# Mutating a nanobody against aminoglycoside 3'-phosphotransferase

Target sequence: MRPLDLPPGWVRNIDLVPQTIGESGAWVYRAGAAHFIKSEPISPLAELPGEIERLRWLHDTGLPCPAVIDAADHGGRHWLLMTAVPGHDLASTPGVTSEVTAETAIRVVAEALRQLHGLDPASCPFDHRASIRVAAASARYHAGLYDGNDPDQGPADYARLIAGVPTAEDLVVTHGDACFPNFMAEDGHFTGFIDCGRLGVADRYQDLALACRSLDWNYGAASIPAFLAAYGIAEPDRAKLEWYTLLDEFF

Starting nanobody: QVQLQESGGGLVQAGGSLRLSCAASGSLLSAYRLGWYRQAPGKQRELVAAIRPSGRLYYANSVKGRFTISRDNAANTVYLQMNSLKPEDTAVYYCNVRLKGFLGVYEDYWGQGTQVTVSS

Folding the sequences together gives this model.
């Protein structure tokens, strides 16, 4: 492996341990005990510049997330140097039998989302309302970037997405990708958000749908009522749960 | 890290059935897609079946109605039930897990493959 061509002045004489080398050309490296480096190619589809802006904003709210130490464009790539969040993500251990129980996952996710969704949405500059997200989904679909679904079902899925756009939105600051890898925890309690590149003002169901999907996938549907109760919803809007789950399929 | 091991391949007569298993070691909690691919000699690897966290299923047109993908979360295992097998199904079958990796970068993990041979 050739040495990384890092931005000038970054992390000299510190061991960089690869964490992720993705197919899209995105990279994550641990830099010593307390830092991570994230990088991706400069392109119209790059998400890292928006993630940097969102992390700076979120950090200023006082909610726990990585702090941006530095960011740069160098060698045809975007680069982010950030602090590590304490603890382990909810996806860091296999199964549910010994370390992360459904009860613990429910507590951590509900704690995290209640804090985030309690922020004043007027203070957040990132607009992710359904009309904006549908436009992005439509652009991806028509560019052939609709991934992971049956090609024969693609047109039907898209028609369902367009026909079902919510007419009323309960706007909060959302994480935008509220699945288990993006919640950090320690001793059974929430310690911070990561992967905040899709944070923005949207209906709370943007996050609730993906949280419920993670719970169902890992612990079964019986875990969902307990989560919604812990979050503060007695009677969920099932149409919104379904629609925001469908929306995510386009990203 | 996730390691995948396929089993259940072999030689079968046309019209027969096989059940492939893919045992995973490591966490599948961040799985974005669980899938089976196949590759015949001289051909490109093709996606045969997949399941996503939403419960949505994918099947290639050539196998619809004959193959069924499933998972057993407690056993950390993915299955491919293959019925009404045809000589055209002869290939090496690979298990694939696509994880949403740390800090938003997803990764693909592959098994070693298991040979399925369908005789006329």
């Amino acid at each position: 492996m050739r040495p990384l061509d890092l931005p000038p002045g970054w992390v000299r004489n510190i061991d960089l341990v690869p964490q992720t080398i993705g197919e899209s050309g995105a990279w994550v490296y641990r830099a010593g005990a307390a830092h991570f480096i994230k990088s991706e190619p400069i392109s119209p589809l790059a998400e890292l510049p928006g993630e940097i802006e969102r992390l700076r904003w979120l950090h200023d709210t006082g909610l726990p997330c990585p702090a941006v130490i530095d960011a740069a464009d160098h060698g045809g790539r975007h680069w982010l140097l950030m602090t590590a969040v304490p603890g382990h993500d909810l996806a860091s251990t296999p199964g549910v039998t010994s370390e992360v129980t459904a009860e613990t996952a429910i507590r951590v996710v509900a704690e995290a989302l209640r804090q985030l969704h309690g922020l004043d949405p007027a203070s957040c500059p990132f607009d992710h309302r359904a009309s904006i997200r549908v436009a992005a989904a439509s652009a991806r679909y028509h560019a052939g970037l609709y991934d992971g679904n049956d090609p024969d079902q693609g047109p039907a899925d898209y028609a369902r997405l367009i026909a079902g756009v919510p007419t009323a939105e309960d706007l909060v600051v959302t994480h935008g990708d509220a699945c288990f890898p993006n919640f950090m925890a320690e001793d059974g309690h929430f310690t911070g958000f990561i992967d905040c590149g899709r944070l923005g003002v949207a209906d709370r169901y943007q996050d609730l749908a993906l949280a419920c999907r993670s719970l169902d996938w890992n612990y079964g549907a019986a875990s969902i009522p307990a989560f919604l109760a812990a979050y503060g919803i007695a009677e969920p809007d099932r149409a919104k749960l379904e629609w925001y789950t469908l929306l995510d399929e386009f990203f | 890290q996730v390691q995948l091991q396929e089993s259940g391949g072999g030689l079968v007569q046309a019209g027969g059935s096989l059940r492939l298993s893919c045992a995973a070691s490591g966490s599948l909690l961040s799985a974005y897609r669980l899938g089976w691919y196949r590759q015949a000699p001289g051909k490109q690897r093709e996606l045969v079946a997949a399941i996503r966290p939403s419960g949505r299923l994918y099947y290639a047109n050539s196998v619809k109605g004959r193959f069924t993908i499933s998972r057993d979360n407690a056993a950390n295992t993915v299955y491919l039930q293959m019925n009404s097998l045809k000589p055209e199904d002869t290939a090496v079958y690979y298990c694939n897990v696509r994880l949403k990796g740390f800090l938003g970068v997803y990764e693909d993990y592959w098994g070693q493959g298991t040979q399925v041979t369908v005789s006329s």

The target is a bacterial enzyme that inactivates aminoglycoside antibiotics. The site includes a hydrophobic strand surface (Val28, Phe36, Met82), acidic loops (Glu23, Asp177, Asp195), and helices carrying Trp217 and Glu249. Both chains are numbered sequentially, so nanobody positions follow no antibody scheme.

Every structure and binding effect here is computed, not measured. Each candidate is built from, and compared with, the best design so far, called the reference.

## L28Y/S54N

Binder Leu28 in CDR1 grazes target Trp217, while Ser54 in CDR2 hydrogen-bonds to target Glu249. It would seem that L28Y/S54N leaves predicted affinity much lower.

The candidate has no reliable pose, so its contacts cannot explain the result. Either mutation could be responsible, and neither is kept.

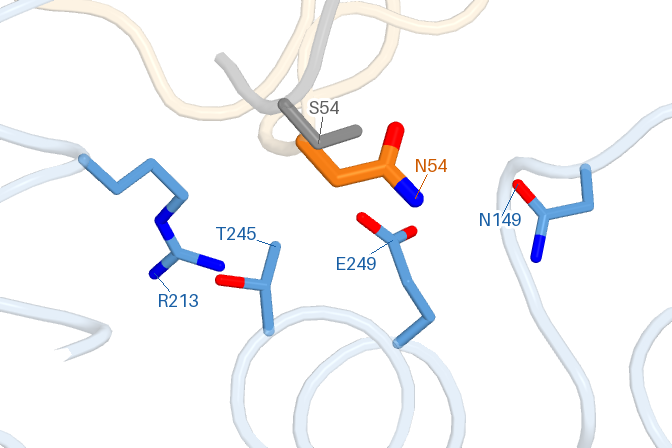
S54N overlaid on the reference pose near target Arg213 and Glu249, with the old side chain gray, the new one orange and target residues blue. Here and below, any dashes link polar atoms that lie close in one sampled model; the text goes by what most predictions agree on, which may be fewer bonds.

## R56N/F102V

Binder Arg56 in CDR2 salt-bridges to target Asp157, though it sits near the like-charged Arg160. Phe102 in CDR3 packs against target Val28, Phe36 and Ile194. Relative to the reference, R56N/F102V is predicted to disfavor complex formation.

Asn56 finds no steady partner, and Val102 only brushes target Thr20. Binder Lys100 also loses its bridge to target Asp195. Giving up both a charge pair and a large hydrophobic ring probably accounts for the decline, and the reference stays.

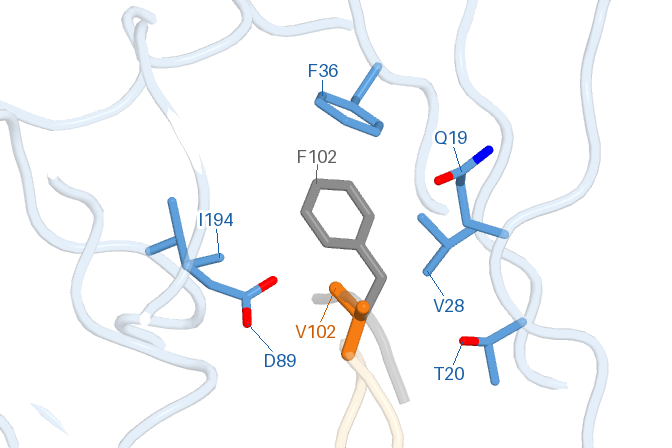
F102V with target Thr20, Val28, Phe36 and Ile194.

## Y32V/G101L

Neither Tyr32 in the binder's CDR1 nor Gly101 in CDR3 touches the target steadily. With Y32V/G101L, the modelled binder may well bind more avidly.

Val32 still makes no steady contact, but Leu101 packs on target Thr20, as binder Glu107 leaves that residue and Val105 leaves target Ala26. Leucine adds nonpolar surface and restricts the backbone more than glycine, which could help, although Val32 might contribute indirectly. Both mutations enter the reference.

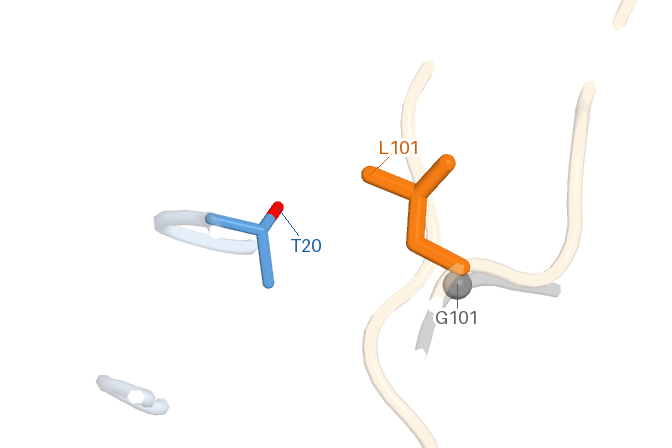
G101L beside target Thr20.

## S54R/R98K

Binder Ser54 hydrogen-bonds to target Glu249, and Arg98 in CDR3 pairs with target Glu23. It would seem that S54R/R98K lowers computed affinity.

Lys98 preserves the salt bridge. Arg54 forms none with Glu249, lying against target Arg213 and Thr245 instead. Trading a short hydrogen bond for a positive neighbor is a plausible cost, though lysine may also be an imperfect substitute at 98. The pair is dropped.

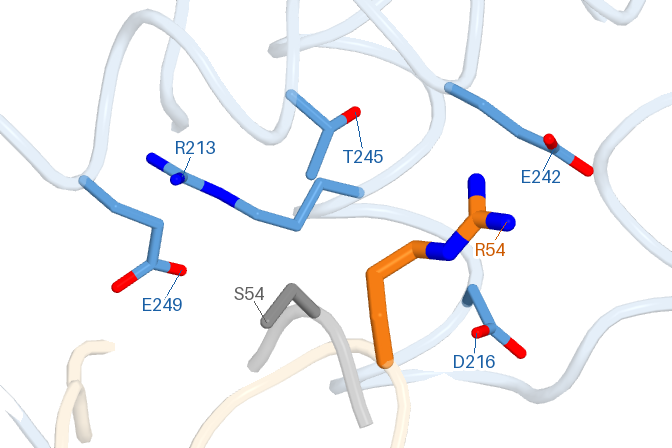
S54R with target Arg213, Thr245 and Glu249.

## R33T/P53Y

Binder Arg33 in CDR1 has no steady target contact, whereas Pro53 in CDR2 rests on target Arg213 and Trp217. Relative to the reference, R33T/P53Y seems to disfavor the predicted complex.

Thr33 remains unengaged and Tyr53 keeps both of proline's partners, so the contacts offer no explanation. Proline's rigidity might help shape CDR2. The reference is unchanged.

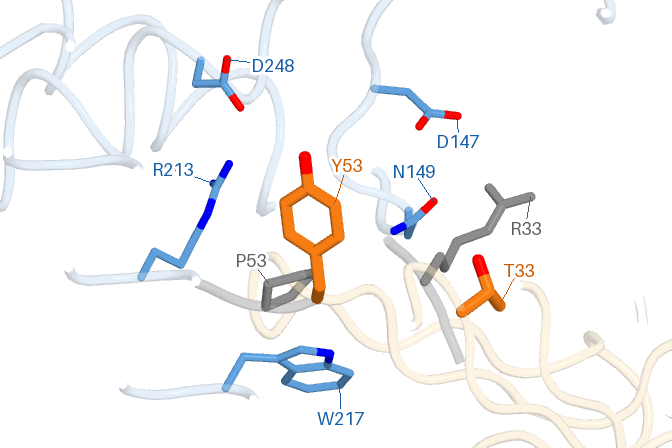
R33T/P53Y near target Asn149, Arg213 and Trp217.

## A31V

Binder Ala31 in CDR1 hydrogen-bonds through its backbone to target Trp217. With A31V, the binder is expected to bind more avidly.

Val31 packs on Trp217 in place of that bond. Binder Leu29 also reaches target Val100, and Glu107 returns to target Thr20. This single mutation earns the credit itself, probably because a branched nonpolar side chain covers the indole better than a methyl group does. It is carried forward.

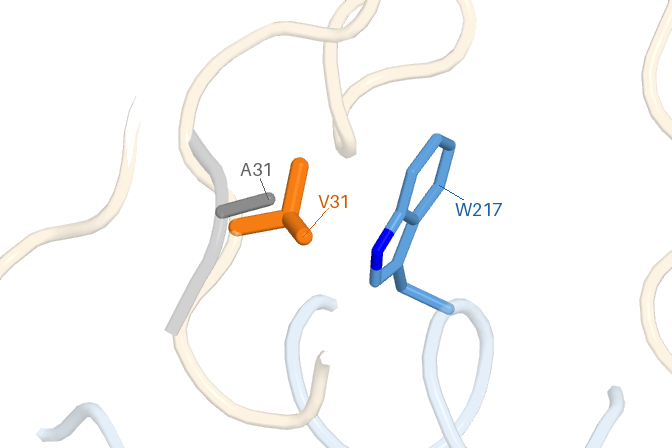
A31V beside target Trp217.

## K100R/Y106L

In CDR3, binder Lys100 bridges target Asp177 and Asp195 while packing on Cys179 and Pro181. Binder Tyr106 skims target residues 21–23. It would seem that K100R/Y106L leaves predicted affinity lower.

Arg100 retains Asp177 and Pro181 but loses the other two partners, and Leu106 remains peripheral. Lysine's compact ammonium group may fit between the aspartates better than a broad guanidinium, even with the same charge. Neither mutation is retained.

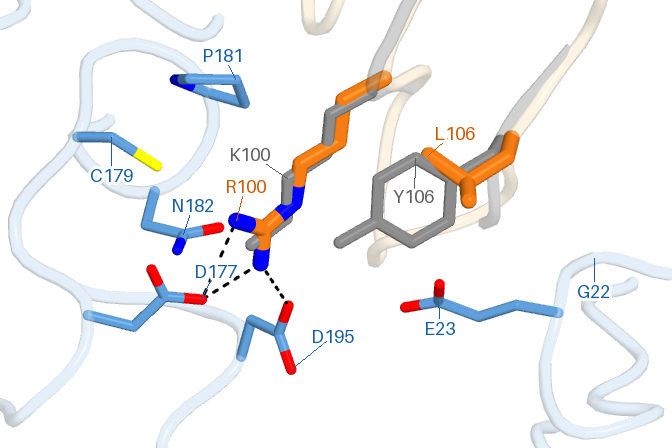
K100R/Y106L with target Gly22, Glu23, Asp177 and Asp195.

## S30F/Y109W

Binder Ser30 in CDR1 sits against target Pro181, and Tyr109 in CDR3 lightly touches target Pro94. Relative to the reference, S30F/Y109W is computed to disfavor complex formation strongly.

Phe30 adds contacts with target Asp89, Ala91 and Phe180, while Trp109 has no steady partner. Meanwhile, binder Lys100 loses target Cys179, and Leu103 loses its backbone hydrogen bond to target Lys38. The new bulk may unseat CDR3, so extra local contact is no guarantee of a gain. The reference stands.

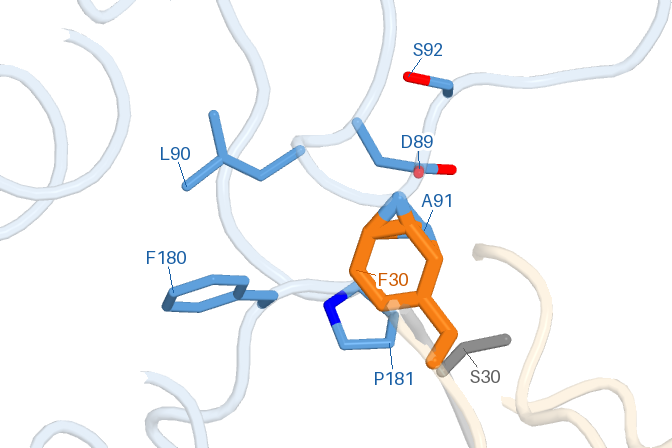
S30F with target Asp89, Ala91, Phe180 and Pro181.

## Y58I/V105L

Binder Tyr58 in CDR2 packs on target Asn149 and Asp150, and Val105 in CDR3 on target Thr20 and Val28. With Y58I/V105L, the modelled binder may well hold the target more tightly.

Ile58 merely grazes target Asp147. Leu105 keeps valine's partners and adds target Gln19, which binder Phe102 now touches too. Leucine's longer reach across the strand surface is the likelier benefit, but it is not tested alone. This pair joins the reference.

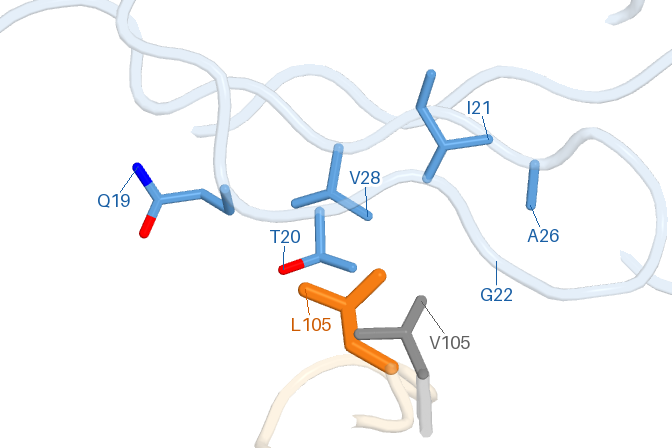
V105L with target Gln19, Thr20 and Val28.

## S30V/P53A

Binder Ser30 contacts target Pro181, and Pro53 contacts target Arg213 and Trp217. It would seem that S30V/P53A sharply reduces predicted affinity.

Val30 adds target Ala91, but Ala53 no longer reaches Trp217, and binder Lys100 loses target Pro181 and Asp195. As with Phe30, a larger residue at 30 accompanies a disturbed Lys100, suggesting little spare room. Removing proline may add to the cost. Both mutations are discarded.

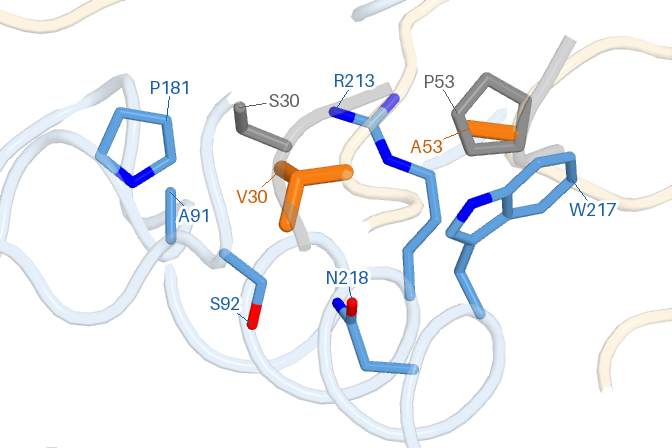
S30V/P53A with target Ala91, Pro181, Arg213 and Trp217.

## G104Y

Binder Gly104 in CDR3 lies in slight contact with target Lys38 and Asp195. Relative to the reference, G104Y seems to disfavor the modelled complex heavily.

Tyr104 hydrogen-bonds to target Asp177 and, through its backbone, to Asp195. However, three binder–target pairs break: Arg98–Glu23, Lys100–Asp195 and Leu103–Lys38. The ring presumably intrudes on the acidic patch or forces the loop into another shape. Glycine stays.

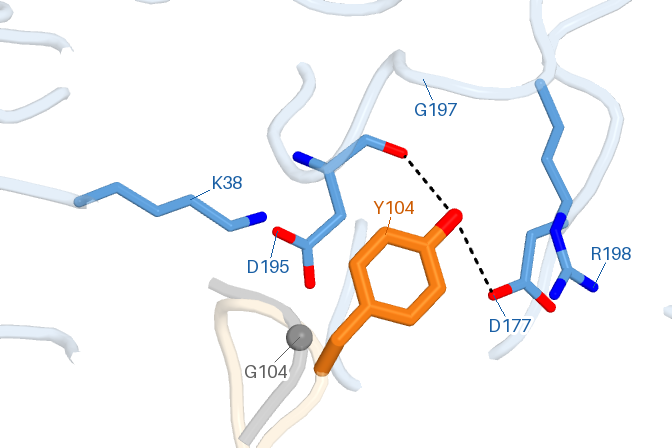
G104Y with target Lys38, Asp177 and Asp195.

## R52M/R56S

In CDR2, binder Arg52 bridges target Asp147 and Glu249, while Arg56 bridges target Asp157 and packs on Gln153. With R52M/R56S, the binder is predicted to bind far less avidly.

Met52 touches the same acids but cannot pair with their charges. Ser56 hydrogen-bonds to target Asp157 and Arg160, and framework Lys64 of the binder loses its bridge to target Asp150. Neutral contacts appear to be poor compensation on such an acidic surface, so the arginines remain.

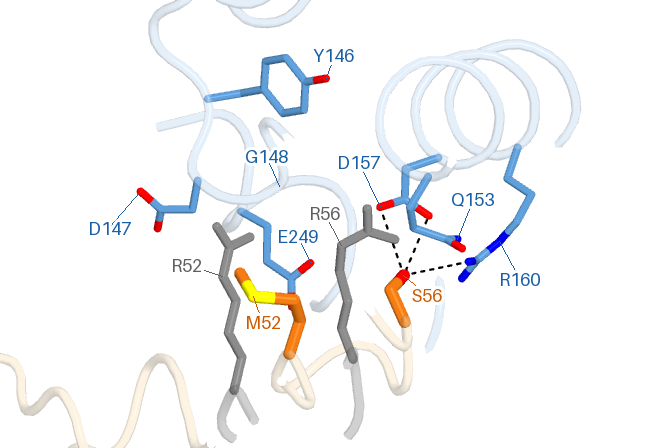
R52M/R56S with target Asp147, Asp157, Arg160 and Glu249.

## S27V/L105F

Binder Ser27 in CDR1 hydrogen-bonds to the backbone of target Ala91, and Leu105 covers target Gln19, Thr20 and Val28. It would seem that S27V/L105F leaves computed affinity far lower.

Val27 lacks the hydroxyl for that bond, and Phe105 has no steady contact. The binder's Arg98 and Lys100 also lose their bridges to target Glu23 and Asp195, respectively. Position 105 may accommodate leucine yet be unable to seat a rigid ring. The reference is kept.

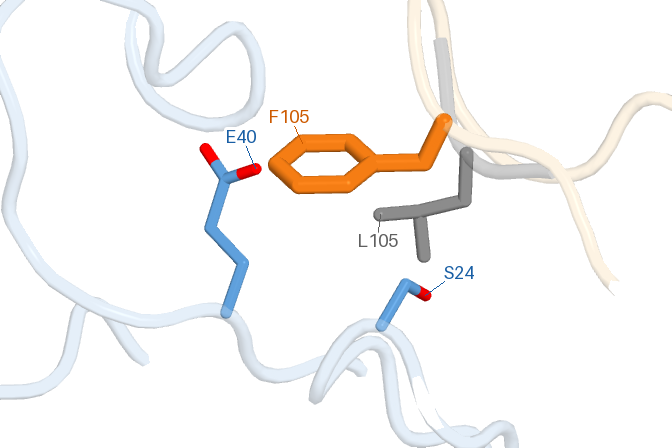
L105F near target Ser24 and Glu40, with the reference binder overlaid on the candidate's pose.

## P53V/S54A

Binder Pro53 leans on target Arg213 and Trp217, next to the bond between binder Ser54 and target Glu249. Relative to the reference, P53V/S54A is expected to disfavor complex formation.

Val53 keeps both partners, while Ala54 touches Arg213 and cannot hydrogen-bond to Glu249 through its side chain. The missing hydroxyl is the visible suspect, with proline's backbone constraint another possibility. Neither mutation is adopted.

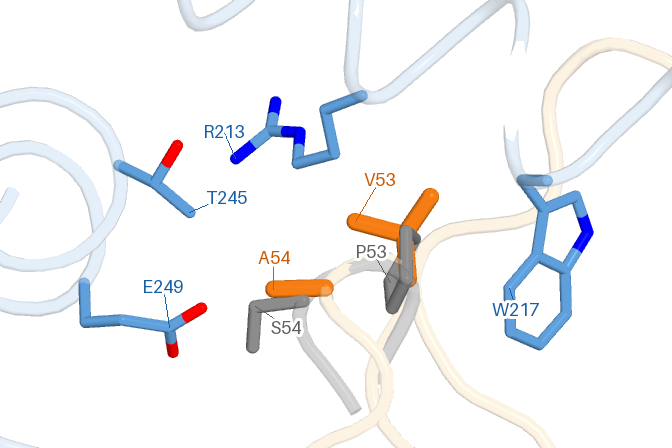
P53V/S54A with target Arg213, Trp217 and Glu249.

## V31A/F102Y

Binder Val31 packs on target Trp217, and Phe102 on target Gln19, Phe36 and Ile194. With V31A/F102Y, the modelled binder may well bind less avidly.

Ala31 still touches Trp217 and regains its backbone bond. Tyr102 exchanges Gln19 for target Met184, and binder Ser27 loses its bond to target Ala91. Undoing the beneficial A31V could explain the decline alone, leaving tyrosine's effect uncertain. The reference holds.

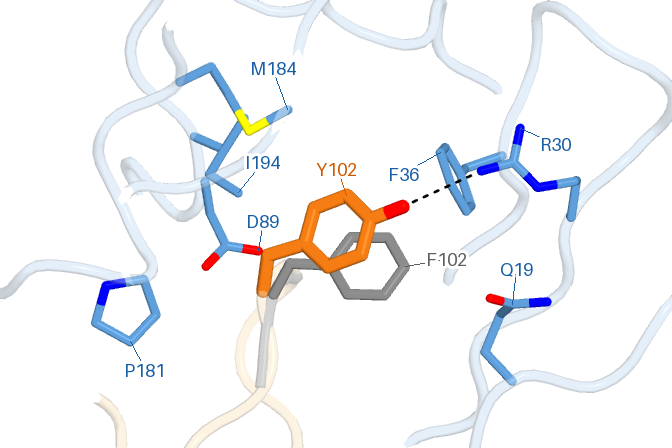
F102Y with target Gln19, Phe36, Met184 and Ile194.

## The resulting design

The best design carries A31V/Y32V/Y58I/G101L/V105L. It has a confidently modelled interface and is predicted to bind far better than the starting nanobody.

Final sequence: QVQLQESGGGLVQAGGSLRLSCAASGSLLSVVRLGWYRQAPGKQRELVAAIRPSGRLIYANSVKGRFTISRDNAANTVYLQMNSLKPEDTAVYYCNVRLKLFLGLYEDYWGQGTQVTVSS

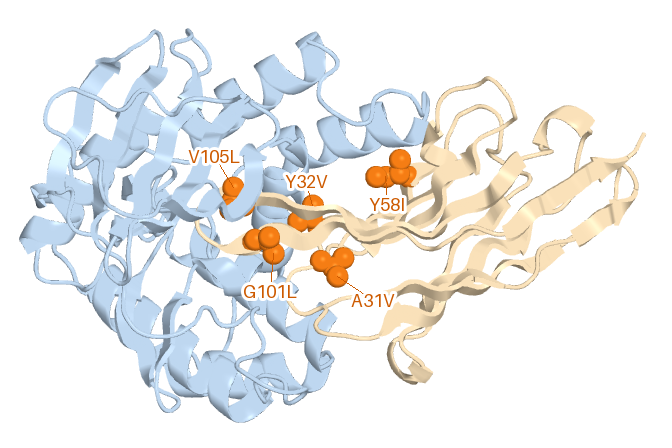
The whole complex, with the target pale blue, the binder pale orange and mutated side chains as orange spheres.

## What this target wants

The predictions favor two nonpolar contact areas. Binder Val31, Leu34, Ile51 and Pro53 gather around target Trp217, joined by framework Arg71. In CDR3, Phe102, Leu103 and Leu105 cover the target's strand surface around Val28 and Phe36. Modest aliphatic enlargement is favored at 31, and possibly at 101 and 105, although Leu101 has no steady contact in the final model.

The target's acids appear to call for positive partners: binder Arg52 for Asp147 and Glu249, Arg56 for Asp157, Lys64 for Asp150, Arg98 for Glu23, and Lys100 for Asp177 and Asp195. Small hydroxyl side chains at binder positions 27 and 54 supply hydrogen bonds.

The predictions argue against neutralizing the CDR2 arginines, replacing Pro53 or Ser54, shrinking Phe102, enlarging Ser30, or putting a ring at 104 or 105. Of those warnings, only G104Y is tested in isolation. Above all, they favor additions that leave CDR3's salt bridges intact.